An asparagine on a helix of tubulin-specific chaperone A from Tilletia lies at the heart of this site, surrounded by residues from a nanobody's CDR2 loop. All structures and binding effects described here are computed, and none has been measured in a laboratory.

Target sequence: MSNPILFEASSVGAQAANEAFDAYQHTLNKDADRLDHAEAKSQLIRKVRLIVDAAIDRFQEQNDDIVSPDARKEARTVAEEAVVTLLDSEGVRDLQATS

Starting nanobody: QVQLQESGGGLVQAGGSLRLSCAASGSISSIDAMGWYRQAPGKQRELVAVITKHVIFYADSVKGRFTISRDNAKNTVYLQMDSLRPEDTAVYYCNAKRYGEDIEQYWGQGTQVTVSS

Numbering runs sequentially along each chain and follows no antibody scheme. The asparagine is target N18. All mutations are in the binder, and the starting design is the first running best.

## Step 1: H54Y + F57Y + Y99F

In CDR2, H54 lies against target N18, F21 and D22, hydrogen-bonding to N18 through its backbone and also to D22, while F57 covers target S10 and V78. In CDR3, Y99 hydrogen-bonds to target S11 and touches Q15. Predicted binding is about unchanged, and the running best stays. Y54 extends to target Q25, L86, V92 and D94, Y57 keeps the same partners, and F99 trades the S11 bond for contact with target V12. The rings may be interchangeable, or their effects may cancel.

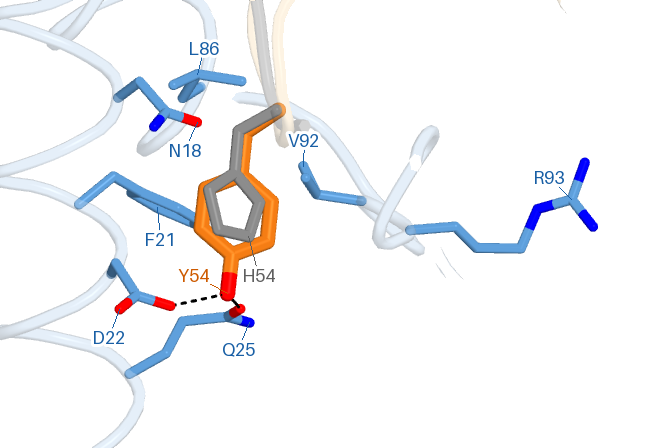
H54Y with target N18, F21, D22, Q25 and L86, with the old side chain gray, the new one orange and target residues blue. These views use one predicted model apiece and draw its polar contacts as dashes; a bond that most other predictions lack is treated as absent in the text.

## Step 2: H54R

Arginine replaces the histidine that sits against target N18, F21 and D22. Computed binding goes down. R54 forms a salt bridge with target D22, but binder T52 and V55 lose packing against target N18, and V55 also leaves A17. A long, flexible side chain probably supports the loop less well than a ring.

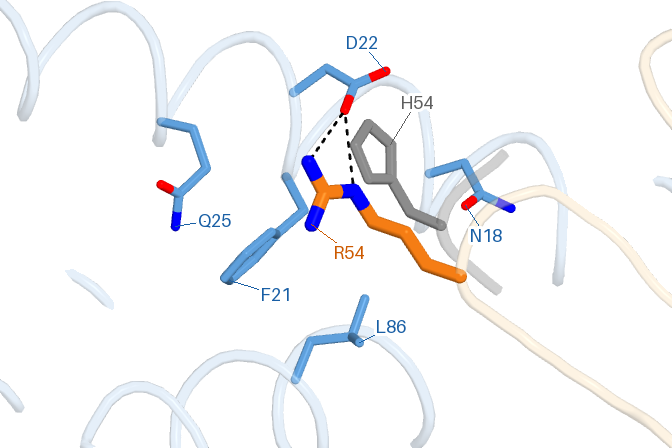
H54R with target N18, F21, D22, Q25 and L86.

## Step 3: F57N

The binder's F57 rests against target S10 and V78. With asparagine there, predicted binding is reduced. N57 only grazes target S10, A14 and V78, so a small polar amide seems unable to cover this partly nonpolar patch.

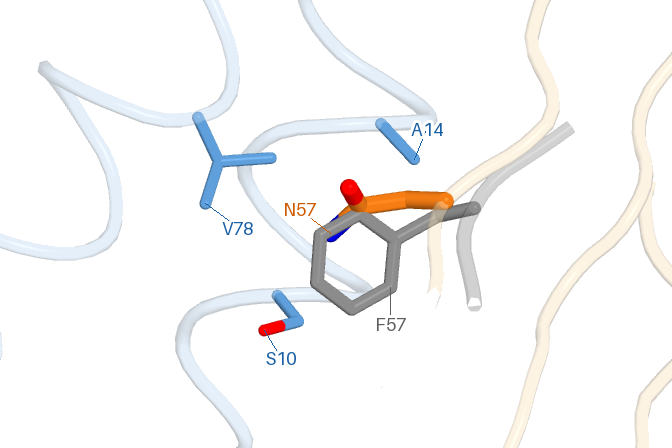
F57N with target S10, A14 and V78.

## Step 4: V50T + K53R + D102E

In CDR2, V50 brushes target S11 and A14, and K53 makes a backbone hydrogen bond to target N18 and a salt bridge with D22. D102 in CDR3 touches target Q62. Together the mutations lower computed binding. R53 keeps the salt bridge but loses the N18 bond, T50 only skims target A14, and E102 still meets Q62. The lost bond may matter, but no mutation is isolated.

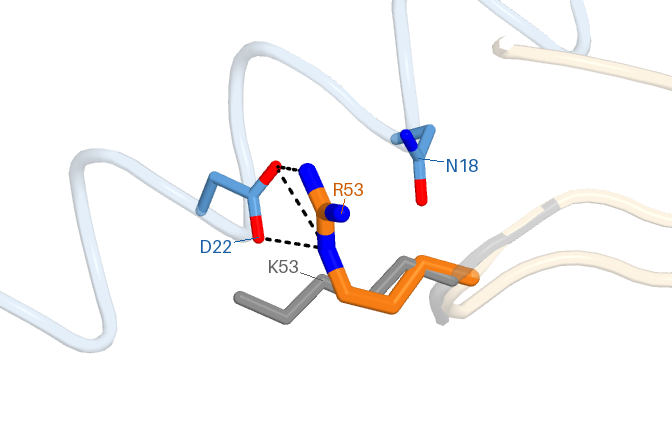
K53R with target N18 and D22.

## Step 5: Y99S

This mutation removes the CDR3 ring that touches target Q15 and hydrogen-bonds to S11. Predicted binding is improved, and the variant becomes the running best. S99 has no lasting target contact. However, binder D32 now hydrogen-bonds to target Q15, A33 settles against that glutamine, and framework Y37 reaches target L6. In this version of the loop, removing bulk may let neighbours sit closer.

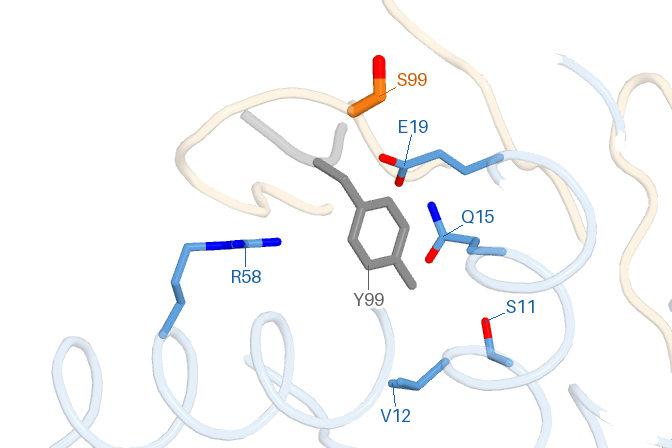
Y99S with target S11, V12, Q15, E19 and R58.

## Step 6: H54R

With S99 in place, H54 contacts target N18, F21, D22 and L86. Arginine sends computed binding sharply down. The salt bridge to target D22 forms again, but R54 no longer packs against N18, binder K53 loses its backbone bond to N18, and I103 leaves target A55. The charge pair apparently cannot repay a poorer fit.

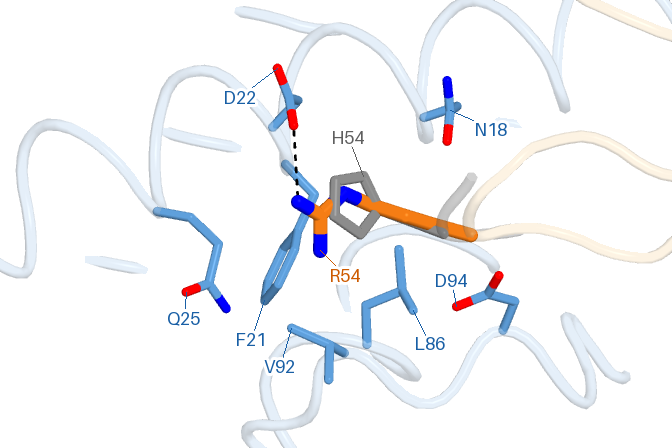
H54R with target N18, F21, D22, Q25 and L86.

## Step 7: F57N

F57 still covers target S10 and V78 in the running best. Predicted binding falls on mutation to asparagine. N57 hardly reaches either residue, and binder Q105 loses its hold on target I5 and L6. Losing the ring may loosen the interface beyond its own patch.

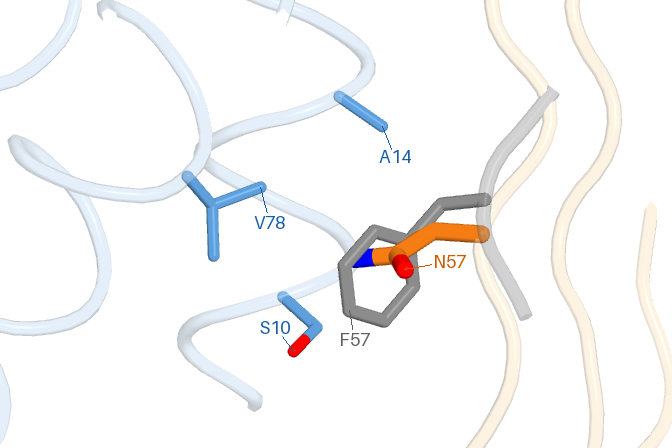
F57N with target S10, A14 and V78.

## Step 8: D102P

D102 in CDR3 now makes only glancing contact with target Q62. Computed binding goes up, and P102 joins S99 in the running best. The proline touches Q62 just as lightly, while binder E101, I103 and W107 lose contacts with target R58, A55 and P4, respectively. The contacts do not explain the gain. Proline might stiffen the loop, or shedding a little-used charge might help.

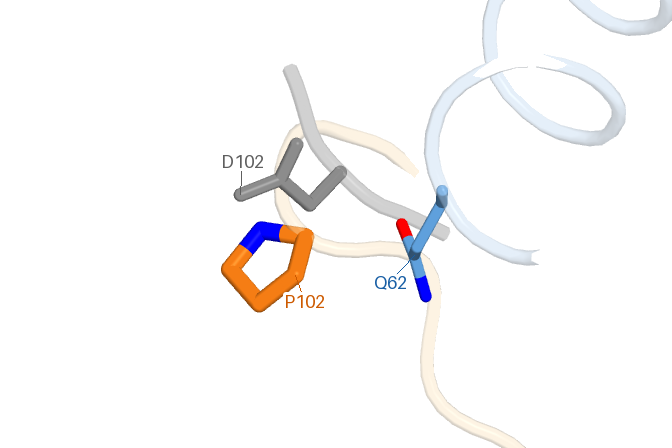
D102P with target Q62.

## Step 9: H54R

In the design carrying P102, H54 again meets target N18, F21, D22 and L86. Predicted binding is greatly reduced by arginine. R54 keeps those partners, pairs with target D22 and adds Q25, while binder L47 leaves target S10. These contacts hardly account for so large a drop, though the result fits a preference for a ring.

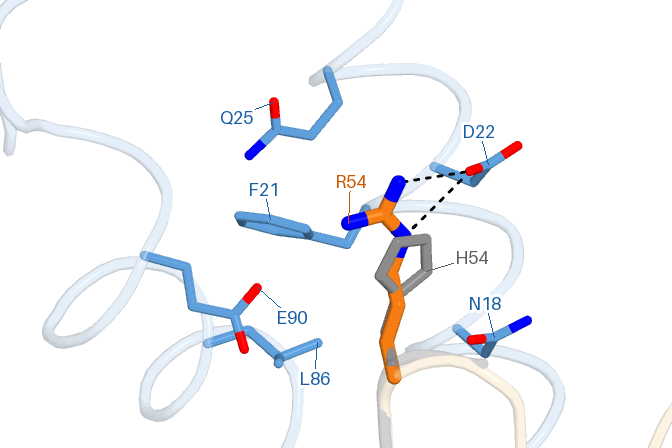
H54R with target N18, F21, D22, Q25, L86 and E90.

## Step 10: H54R + F57N + S99Y

H54 lies by target N18, F21, D22 and L86, F57 covers target S10 and V78, and S99 just brushes target Q15. The combination brings computed binding down. Y99 gains hydrogen bonds to target S11, V12 and R58, and R54 bonds to target D22 and Q25, but N57 makes only faint contact. H54R and F57N each lower predicted binding alone, so they are the likely causes.

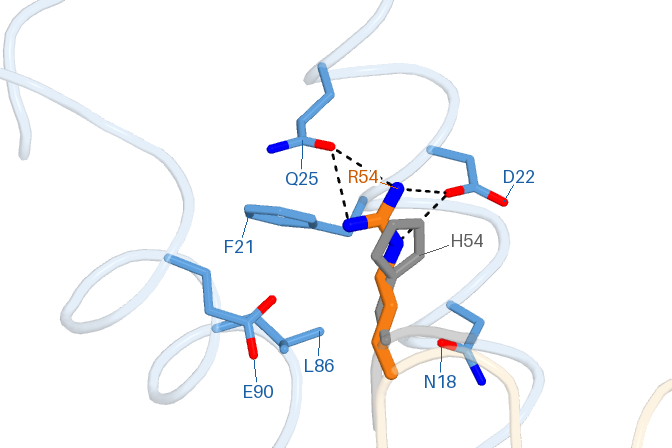
H54R with target N18, F21, D22, Q25, L86 and E90.

## Step 11: M34L

M34 in CDR1 has no persistent contact with the target. Predicted binding stays about level, and the mutation is not kept. L34 also stays clear of the target, which probably explains the tolerance, although binder L47 loses contact with target S10.

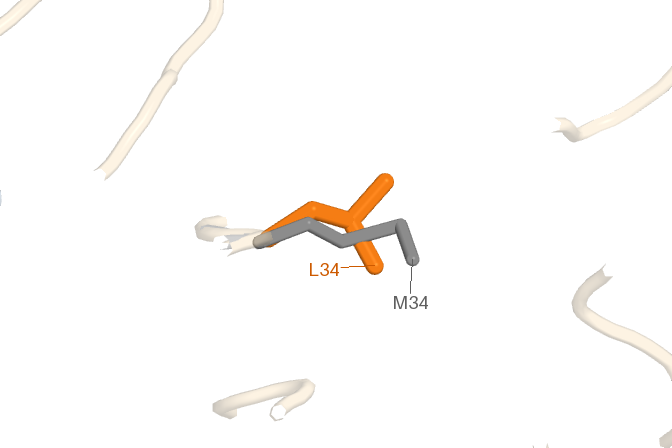
M34L, with no target residue close enough to be drawn.

## Step 12: F57Y

This mutation adds a hydroxyl to the ring lying over target S10 and V78. Computed binding is essentially unchanged, so F57 remains. Y57 preserves both contacts and adds a hydrogen bond to target S10. The ring seems to do the work, perhaps because the new bond merely replaces one to water.

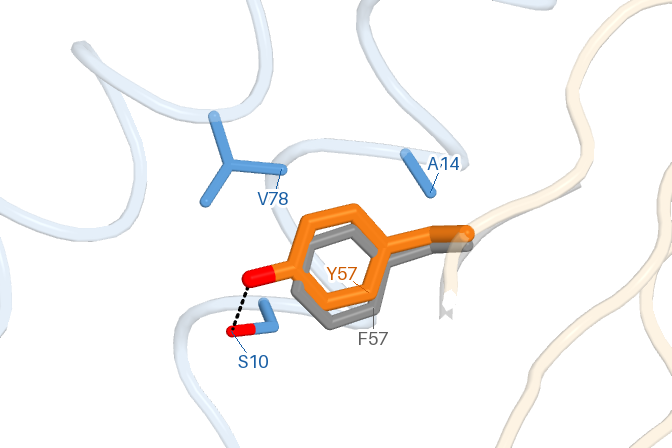
F57Y with target S10, A14 and V78.

## Step 13: D32N + S99Y + G100S

D32 in CDR1 hydrogen-bonds to target Q15, while S99 and G100 in CDR3 lightly touch target Q15 and R58, respectively. Predicted binding is improved, and all three mutations enter the running best. N32 leans against target Q15, Y99 lies between Q15 and F59, and the S100 backbone hydrogen-bonds to R58. Binder Y37 and V50 engage target S11, while K97 moves from S11 and Q15 to F59.

No single mutation can take the credit. Unlike the tyrosine removed in step 5, this one reaches target F59, suggesting that its value depends on the surrounding loop.

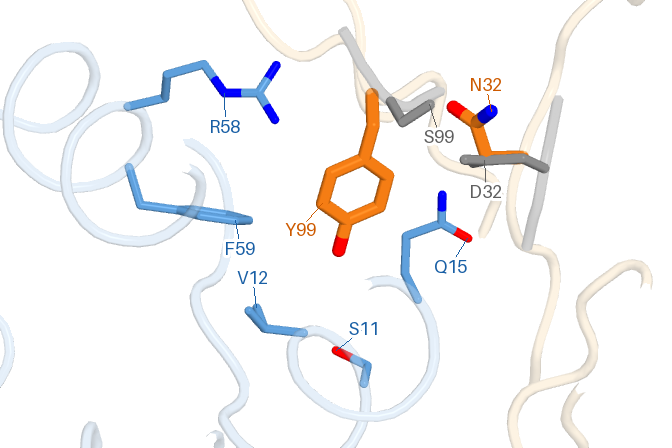
S99Y and D32N with target S11, V12, Q15, R58 and F59.

## Step 14: N32S

The binder's N32 sits against target Q15. Serine leaves computed binding much as it was, and N32 is retained. S32 hydrogen-bonds to Q15 instead, so either small polar residue appears adequate.

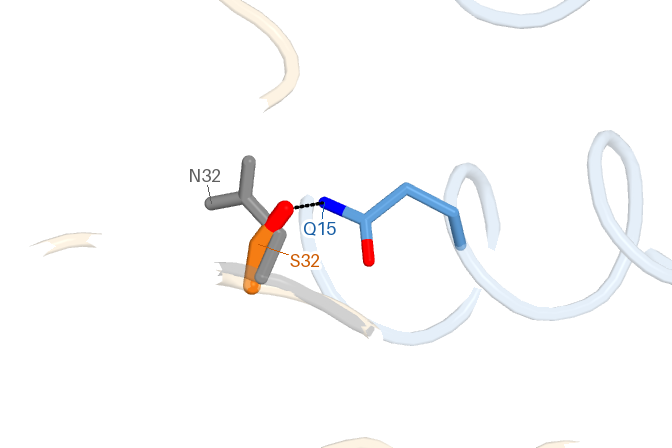
N32S with target Q15.

## Step 15: F57Y + Y99L + S100K

F57 covers target S10 and V78, Y99 contacts target Q15 and F59, and the S100 backbone bonds to target R58. Predicted binding drops steeply. Y57 again hydrogen-bonds to target S10, L99 exchanges F59 for A55, and K100 gives up the R58 bond for a salt bridge with target E19. Binder Y37 and V50 lose target S11. Since F57Y was neutral in step 12, the CDR3 mutations are the likelier cause.

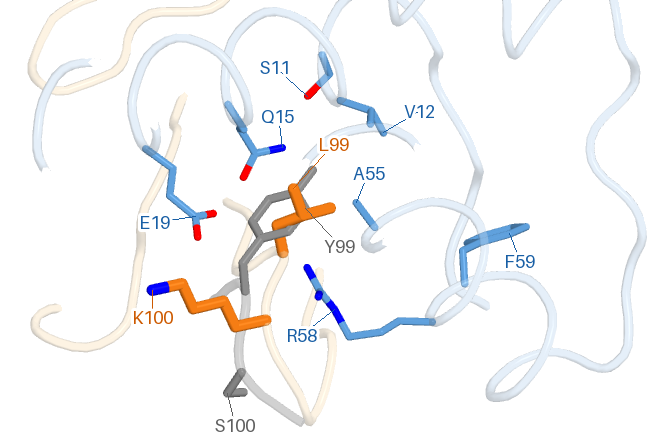
Y99L and S100K with target S11, V12, Q15, E19, A55, R58 and F59.

## Step 16: V55L

V55 in CDR2 nestles among target A14, A17, N18 and A82. With leucine, computed binding goes down markedly. The variant cannot be placed on the target with confidence, so its contacts are unknown. The alanine-lined hollow may be too shallow for the longer side chain.

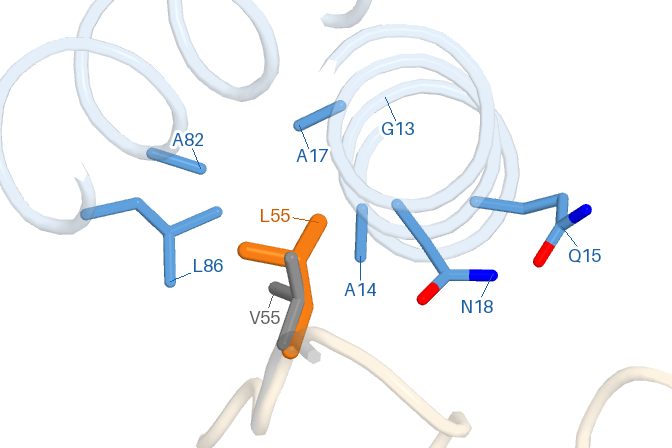
V55L laid onto the earlier design's pose, with target A14, A17, N18, A82 and L86.

## Step 17: Y99F + S100P + E101K

In CDR3, Y99 touches target Q15 and F59, S100 bonds through its backbone to target R58, and E101 grazes R58. Predicted binding is strongly reduced. F99 leaves F59 for target V12, A16, E19, I51 and A55, while keeping Q15. P100 loses the R58 bond, K101 lies against that like-charged arginine, and binder Y37 and V50 again lose target S11. The loop appears to shift, though the individual effects cannot be separated.

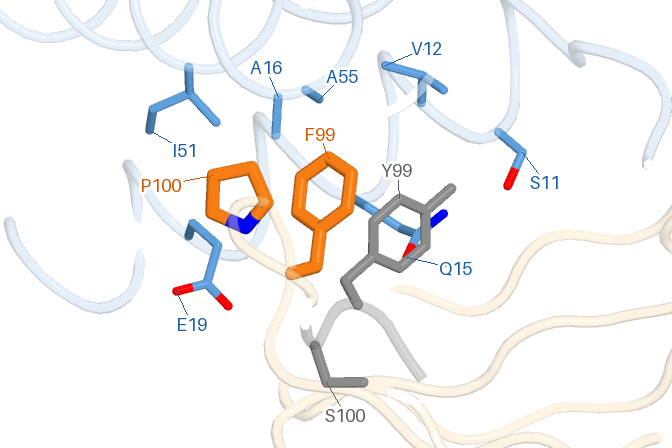
Y99F and S100P with target S11, V12, Q15, A16, E19, I51 and A55.

## Step 18: S100L

Leucine replaces the serine whose backbone hydrogen-bonds to target R58. Computed binding goes down. L100 contacts target V12, Q15 and A55, and binder E101 forms a salt bridge with target R58. However, position 100 loses its R58 bond, and binder Y37 exchanges target L6 and S11 for a hydrogen bond to E8. A bulky side chain here probably shifts the pose.

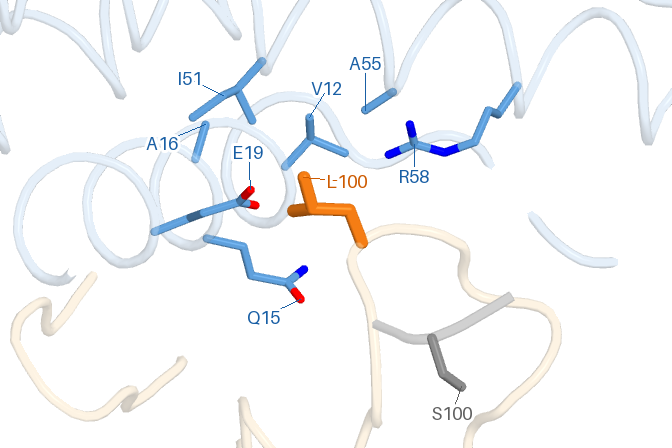
S100L, with the old binder laid onto the new pose and target V12, Q15, A55 and R58 drawn.

## What the target favors

The best design overall comes from step 13, and its predicted binding is far better than that of the start, with a confidently modelled interface. It carries D32N + G100S + D102P, position 99 having returned to tyrosine.

Final nanobody: QVQLQESGGGLVQAGGSLRLSCAASGSISSINAMGWYRQAPGKQRELVAVITKHVIFYADSVKGRFTISRDNAKNTVYLQMDSLRPEDTAVYYCNAKRYSEPIEQYWGQGTQVTVSS

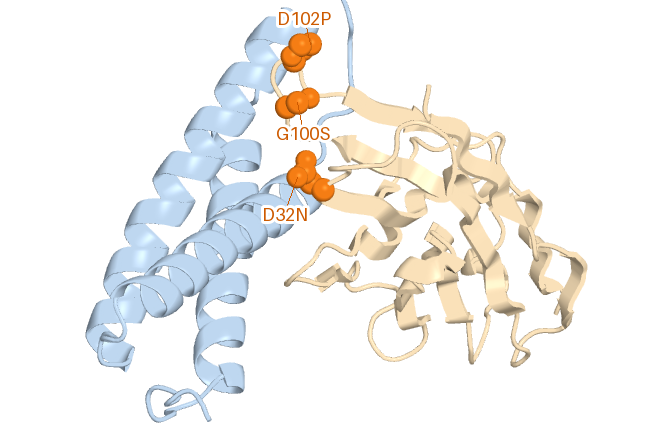
The final complex, with the target pale blue, the binder pale orange and side chains that differ from the start as orange spheres.

The predictions favor preserving CDR2. Binder T52, K53 and H54 hydrogen-bond to target N18, and K53 and H54 also engage D22. Position 54 suits a ring beside target F21, with histidine retained and tyrosine tolerated in combination. Position 55 favors compact valine among the target's alanines, and position 57 favors phenylalanine or tyrosine over target S10 and V78.

In CDR3, the favored arrangement combines Y99 against target Q15 and F59, a small S100 bonding through its backbone to R58, and P102 near Q62. Binder I103 also grips this helix, while Y37, Q105 and W107 hold the target's N-terminal loop around L6, though none of these was varied. Position 32 accepts asparagine or serine beside target Q15.

The predictions argue against arginine at 54, leucine at 55, asparagine at 57 and bulky side chains at 100. On this target, they tend to favor a snug fit over an added salt bridge.